Designing an antibody Fv against a DUF1905 protein

The target is a DUF1905 domain-containing protein from Propionibacteriales, or possibly one domain of it.

Target sequence: MEDFSFTAELWQWEAQTTSSWFFVSLPADLADDLRMEAGPPRGFGSIRVEVVIGSSVWKTSVFPSDGTFVLPVKKPVRVKEGIDPGDTVEVSVRPIDD

Starting Fv: VH: QVQLVQSGAEVKKPGASVKVSCKASGYIDDVDLLGWFRQAPGQGLEWIGDIDPEEGETNYNEIFKGKATMTADTSTNTAYMELSSLRSEDTAVYYCSRINIFLAADYWGQGTLVTVSS VL: DIQMTQRPDSLSASVGDRVTMSCKSSQSLYDSRFFGTYLTWYQQKPGQPPKLLIYWVSKRFSGVPDRFSGSGSGTDFTFTISSLQPEDIATYYCQNSQNGYITFGQGTKVEIK

The site combines aromatic residues (Trp11, Trp13, Trp21, Phe23, Phe44, Phe63) with charged ones (Arg48, Asp66, Lys74) and a polar loop around Thr18. Binder residues are labelled heavy or light and numbered sequentially along each chain; all others belong to the target. Every structure and outcome here is computed, with nothing measured. The starting Fv is the first lead, and each trial modifies the current lead.

1. Glutamine in place of heavy Glu55 leaves the modelled interface about level. This CDR-H2 glutamate lies against Lys74 and Lys75, hydrogen bonding to the latter's backbone, whereas glutamine rests on Pro76. The charge appears dispensable, perhaps because heavy Asp52 and Glu54 already pair with Lys74.

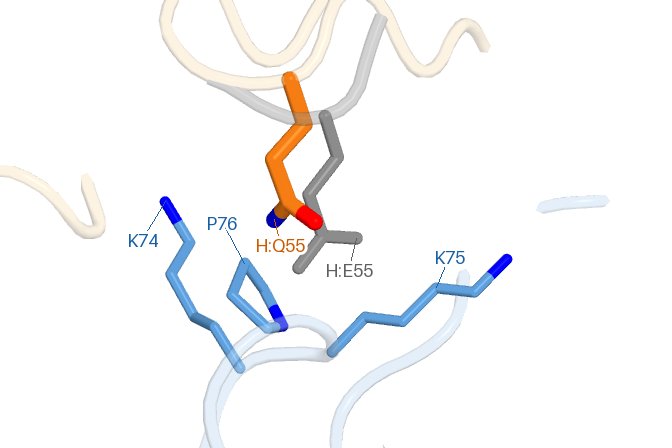
Glutamine in place of heavy Glu55 near Lys74, Lys75 and Pro76, with the old side chain gray, the new one orange and target residues blue. Dashes in these pictures mark polar contacts in a single prediction; a bond that most other predictions lack is treated as absent in the text.

2. Phenylalanine in place of heavy Ile101, with asparagine in place of light Phe35, makes little predicted difference. In CDR-H3, the new ring keeps Phe23 and Phe63 but trades Trp21 for Val70. In CDR-L1, asparagine adds a hydrogen bond to its neighbor Asp66. Some packing disappears elsewhere, so gains and losses may cancel.

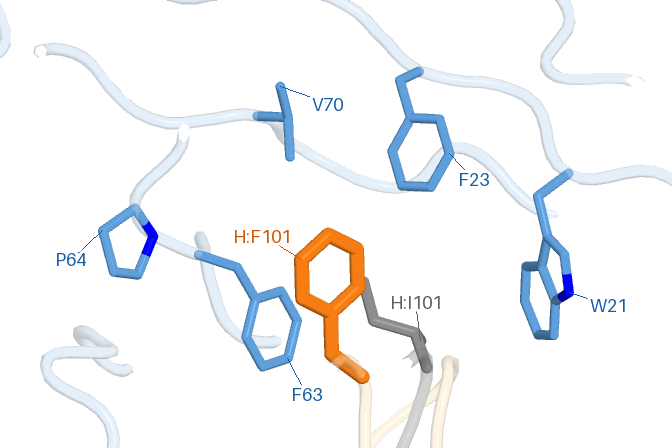
Phenylalanine in place of heavy Ile101, among Trp21, Phe23, Phe63 and Val70.

3. With tryptophan in place of heavy Tyr27, predicted stability holds steady. Either ring at this CDR-H1 position lies against Arg48, but only tyrosine hydrogen bonds to it. Aromatic packing against the arginine seems sufficient.

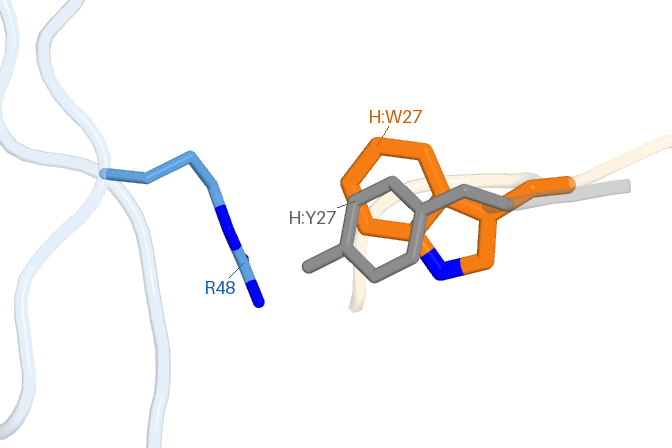
Tryptophan in place of heavy Tyr27, beside Arg48.

4. Glutamine in place of light Asn99 is roughly neutral in the model. The CDR-L3 asparagine only grazes Ala15, Gln16 and Thr17. Glutamine settles against Gln16 with a hydrogen bond between backbones, yet the closer contact brings no evident benefit.

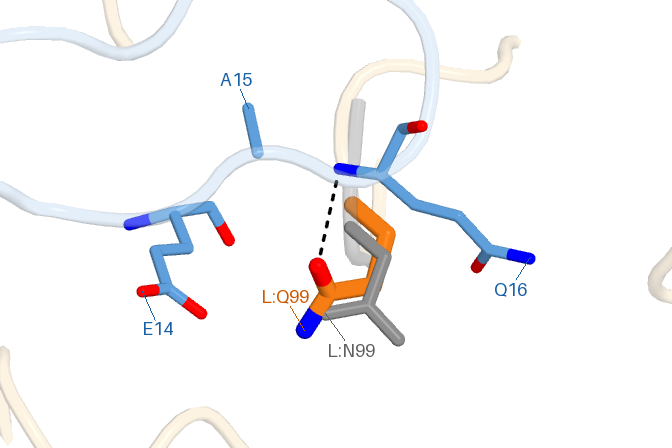
Glutamine in place of light Asn99, near Glu14, Ala15 and Gln16.

5. Arginine in place of heavy Ile101, together with serine in place of light Phe34, is predicted to destabilize the complex. No reliable binding arrangement emerges. The isoleucine ordinarily contacts Trp21, Phe23 and Phe63, while the CDR-L1 phenylalanine covers Trp13, Phe23, Ser65 and Val70. Making both polar probably leaves this hydrophobic surface poorly matched, though their effects cannot be separated.

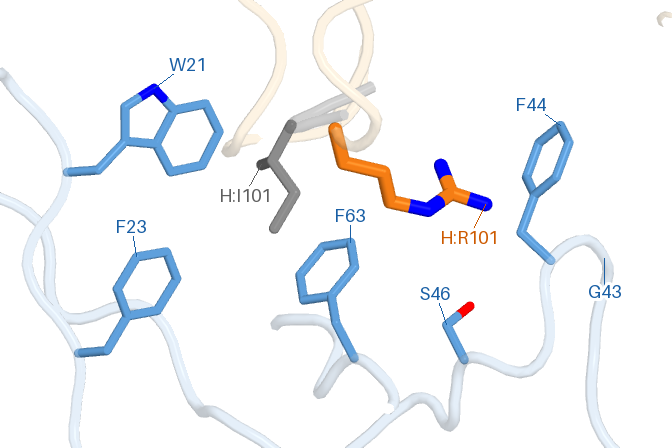
Arginine in place of heavy Ile101, with Trp21, Phe23, Phe44 and Phe63.

6. Glutamine in place of heavy Val31 barely alters the modelled interface. Like the CDR-H1 valine, it touches Trp21, Phe63 and Pro72, but it exchanges contact with Lys74 for a hydrogen bond to Thr60. A flexible polar side chain apparently fits here too.

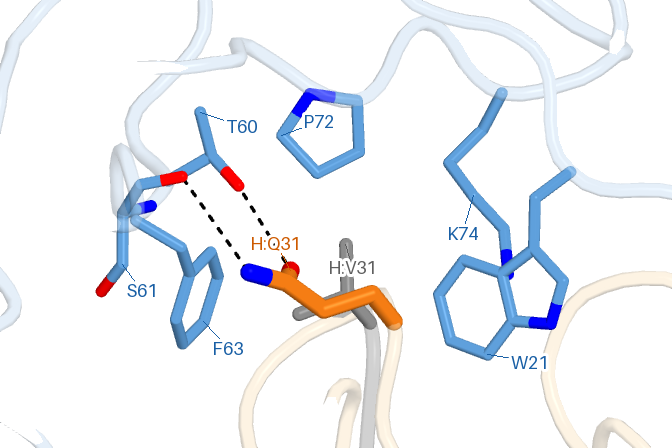
Glutamine in place of heavy Val31, among Trp21, Thr60, Phe63, Pro72 and Lys74.

7. With aspartate in place of light Arg33, the modelled interface improves, and this becomes the current lead. The CDR-L1 arginine lies on Trp11 and Trp13. Aspartate retains Trp13 and hydrogen bonds to the backbone of Glu14 and Ala15, a natural role for a short carboxylate. Light Asn99 and Gly100 also gain backbone hydrogen bonds to Thr18, and Gly100 to Gln16, suggesting that the whole target loop sits better.

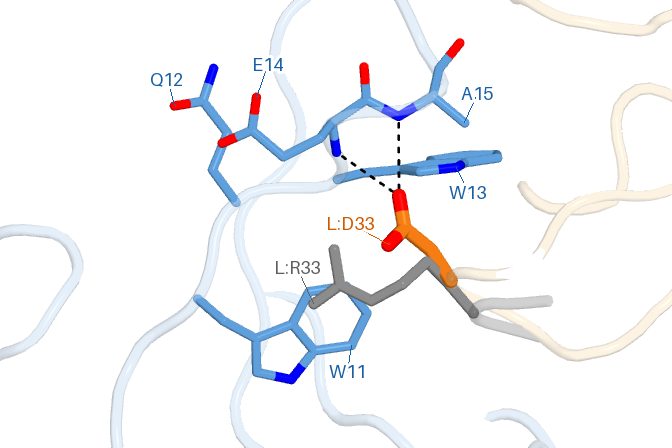
Aspartate in place of light Arg33, along Trp11, Trp13, Glu14 and Ala15.

8. Tryptophan in place of heavy Phe102, with serine in place of light Asp33, leaves the prediction essentially unchanged. The larger CDR-H3 ring keeps Phe63 and swaps Phe44 for Trp13. Serine loses aspartate's hydrogen bonds and hardly reaches the target. Tryptophan may compensate, or shedding arginine may have been much of the earlier benefit. The lead keeps aspartate.

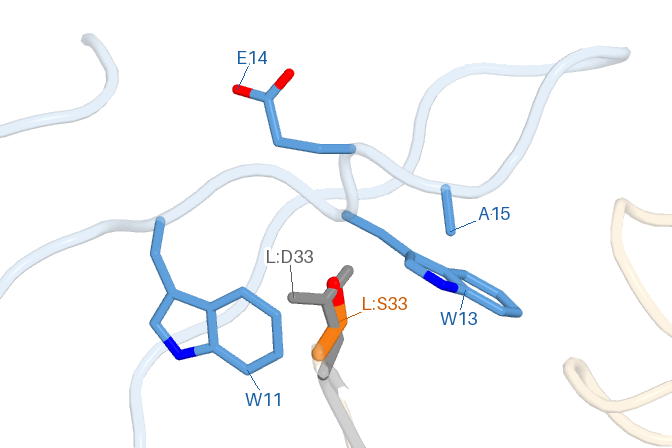
Serine in place of light Asp33, near Trp11, Trp13, Glu14 and Ala15.

9. Leucine in place of heavy Asp29, tryptophan in place of heavy Val31 and tryptophan in place of light Asn99 are together predicted to destabilize the complex severely. The model cannot place this variant confidently. Leucine cannot reproduce aspartate's salt bridge to Arg48 or its hydrogen bonds to Thr60 and Ser61. The tryptophans might crowd Pro72 and Thr18, which the valine and asparagine respectively contact. Any of these substitutions could be responsible.

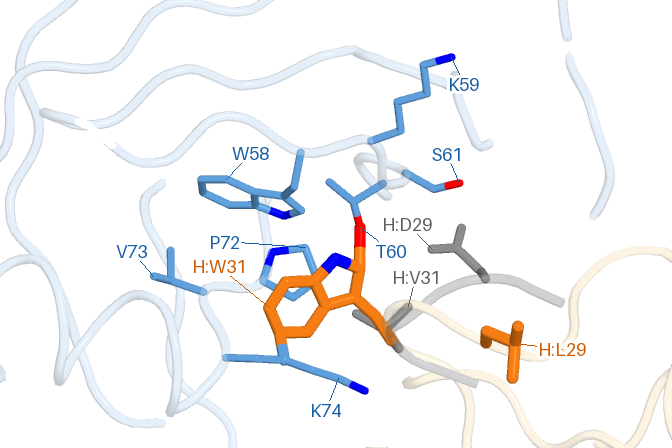
Leucine in place of heavy Asp29 and tryptophan in place of heavy Val31, near Thr60, Ser61, Pro72 and Lys74.

10. With aspartate in place of heavy Ile101, proline in place of heavy Leu103 and leucine in place of light Asp31, the modelled interface deteriorates sharply. Its geometry is uncertain, so explanations rest on the lead. A carboxylate would face Phe23 and Phe63, and leucine cannot keep light Asp31's hydrogen bond to Trp13. Heavy Leu103 merely brushes Gln16, but proline could distort CDR-H3.

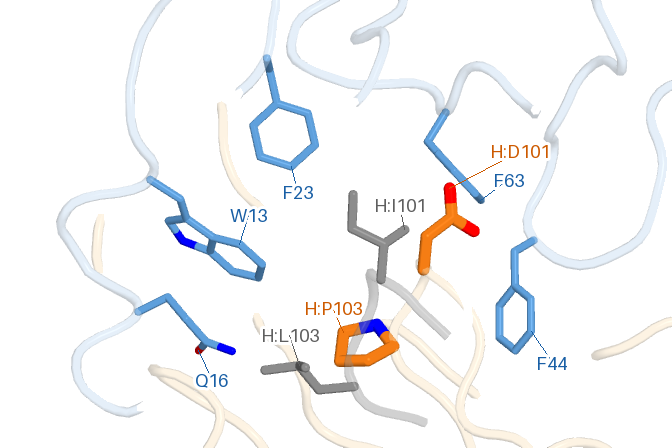
Aspartate in place of heavy Ile101 and proline in place of heavy Leu103, laid onto the lead's pose near Trp13, Gln16, Phe23 and Phe63.

11. Glutamate in place of heavy Leu103, combined with aspartate in place of light Phe34, is predicted to destabilize the complex. The glutamate, like leucine, scarcely meets Gln16. The aspartate abandons the ring's packing on Trp11, Trp13, Phe23, Ser65 and Val70 and sits close to the similarly charged Asp66. It is the likelier cause, although it is not tested alone.

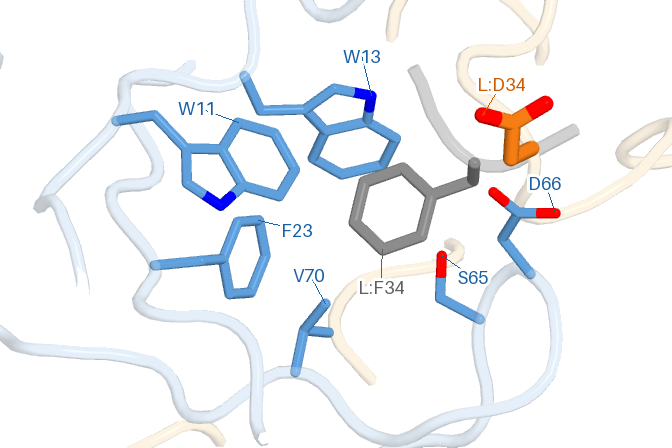
Aspartate in place of light Phe34, with Trp11, Trp13, Phe23, Asp66 and Val70.

12. Serine in place of heavy Leu103 has no appreciable predicted effect. Leucine's faint contact with Gln16 gives way to no consistent contact at all, and neighboring interactions shift both ways. The leucine seems to contribute little.

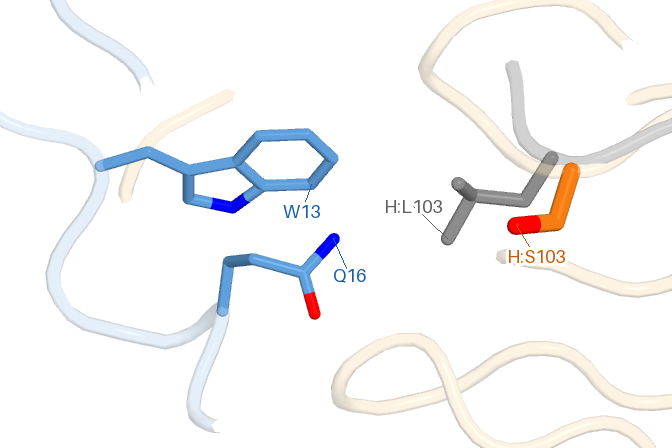
Serine in place of heavy Leu103, near Trp13 and Gln16.

13. Histidine in place of light Phe34 keeps the modelled interface about even. Of the phenylalanine's hydrophobic partners it retains only Trp11, but it hydrogen bonds to Asp66 and, through its backbone, to Ser65. A polar ring can apparently offset lost packing, which serine and aspartate may be unable to do.

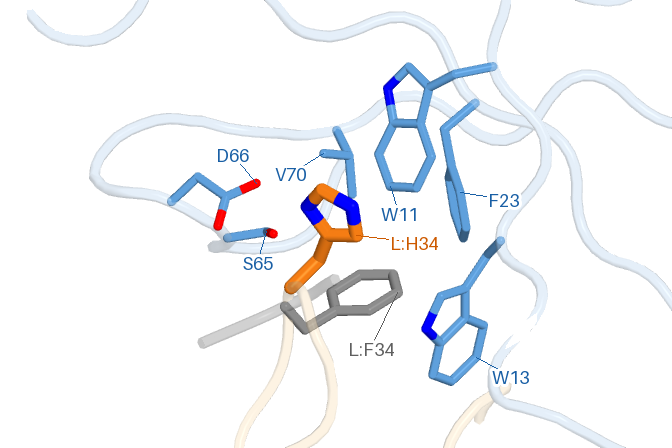
Histidine in place of light Phe34, with Trp11, Trp13, Ser65 and Asp66.

14. Glycine in place of heavy Ala104, lysine in place of light Phe35 and arginine in place of light Tyr101 are jointly predicted to stabilize the complex, and all pass into the current lead. Lysine turns simple packing against Asp66 into a salt bridge. In CDR-L3, arginine rests on Thr18, which tyrosine only skims, while the CDR-H3 glycine largely relinquishes alanine's contact with Phe44. Charge pairing is a plausible explanation, but no substitution is isolated.

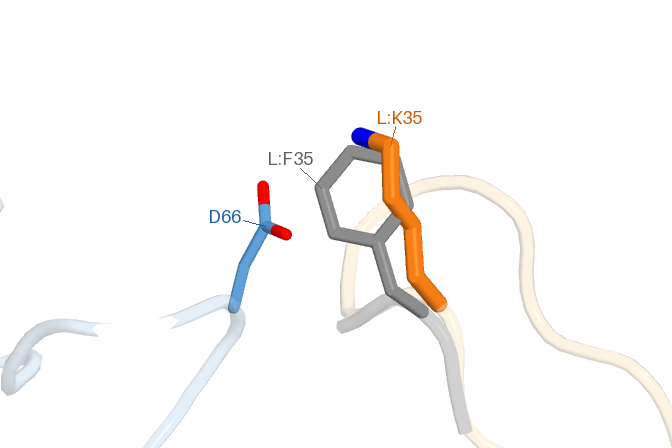
Lysine in place of light Phe35, beside Asp66.

15. With lysine in place of heavy Glu57 and serine in place of heavy Leu103, the modelled interface improves, and both are kept. The CDR-H2 glutamate barely reaches Ser19 and Ser20, whereas lysine lies against Ser19. Serine preserves the Phe44 contact that leucine makes in this lead, and light Asn99 gains a hydrogen bond to the Thr18 backbone. Serine's neutrality in trial 12 points toward lysine, although the background has since changed.

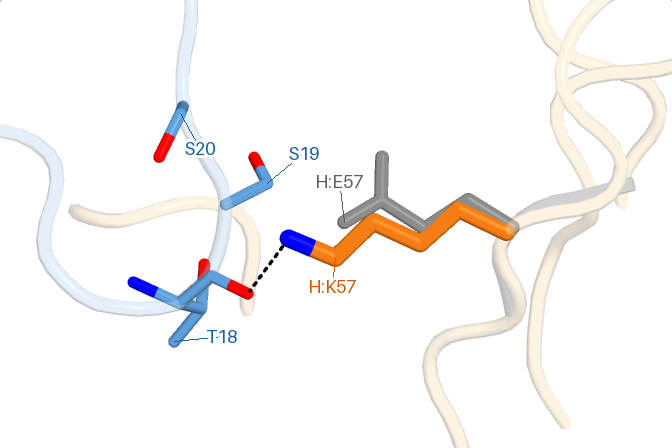
Lysine in place of heavy Glu57, near Thr18, Ser19 and Ser20.

The best design carries heavy Lys57, Ser103 and Gly104 with light Asp33, Lys35 and Arg101. Its predicted binding is far better than the starting Fv's, with moderate confidence in the modelled interface.

Final Fv: VH: QVQLVQSGAEVKKPGASVKVSCKASGYIDDVDLLGWFRQAPGQGLEWIGDIDPEEGKTNYNEIFKGKATMTADTSTNTAYMELSSLRSEDTAVYYCSRINIFSGADYWGQGTLVTVSS VL: DIQMTQRPDSLSASVGDRVTMSCKSSQSLYDSDFKGTYLTWYQQKPGQPPKLLIYWVSKRFSGVPDRFSGSGSGTDFTFTISSLQPEDIATYYCQNSQNGRITFGQGTKVEIK

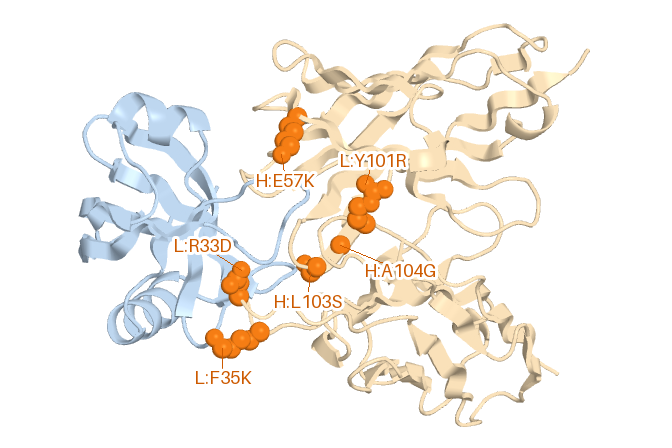
The final complex, with the target pale blue, the binder pale orange and side chains that differ from the start as orange spheres.

For this target, the predictions favor hydrophobic or aromatic side chains at heavy positions 101 and 102 and a ring at light position 34, covering the surface around Trp13, Trp21, Phe23 and Phe63. Light Leu52, Tyr55 and Phe61 help enclose Phe44. Around this core, they favor complementary charges: heavy Asp29 against Arg48, heavy Asp52 and Glu54 against Lys74, and light Lys35 against Asp66. Short polar residues at light positions 31, 33 and 99 suit the loop from Trp13 to Thr18, with light Arg101 and heavy Lys57 lying along Thr18 and Ser19.

The predictions disfavor arginine at light position 33. On evidence from combined substitutions only, they also argue against charge at heavy position 101, serine or aspartate at light position 34, proline at heavy position 103, tryptophan at heavy position 31 or light position 99, and leucine in place of the anchoring heavy Asp29 or light Asp31.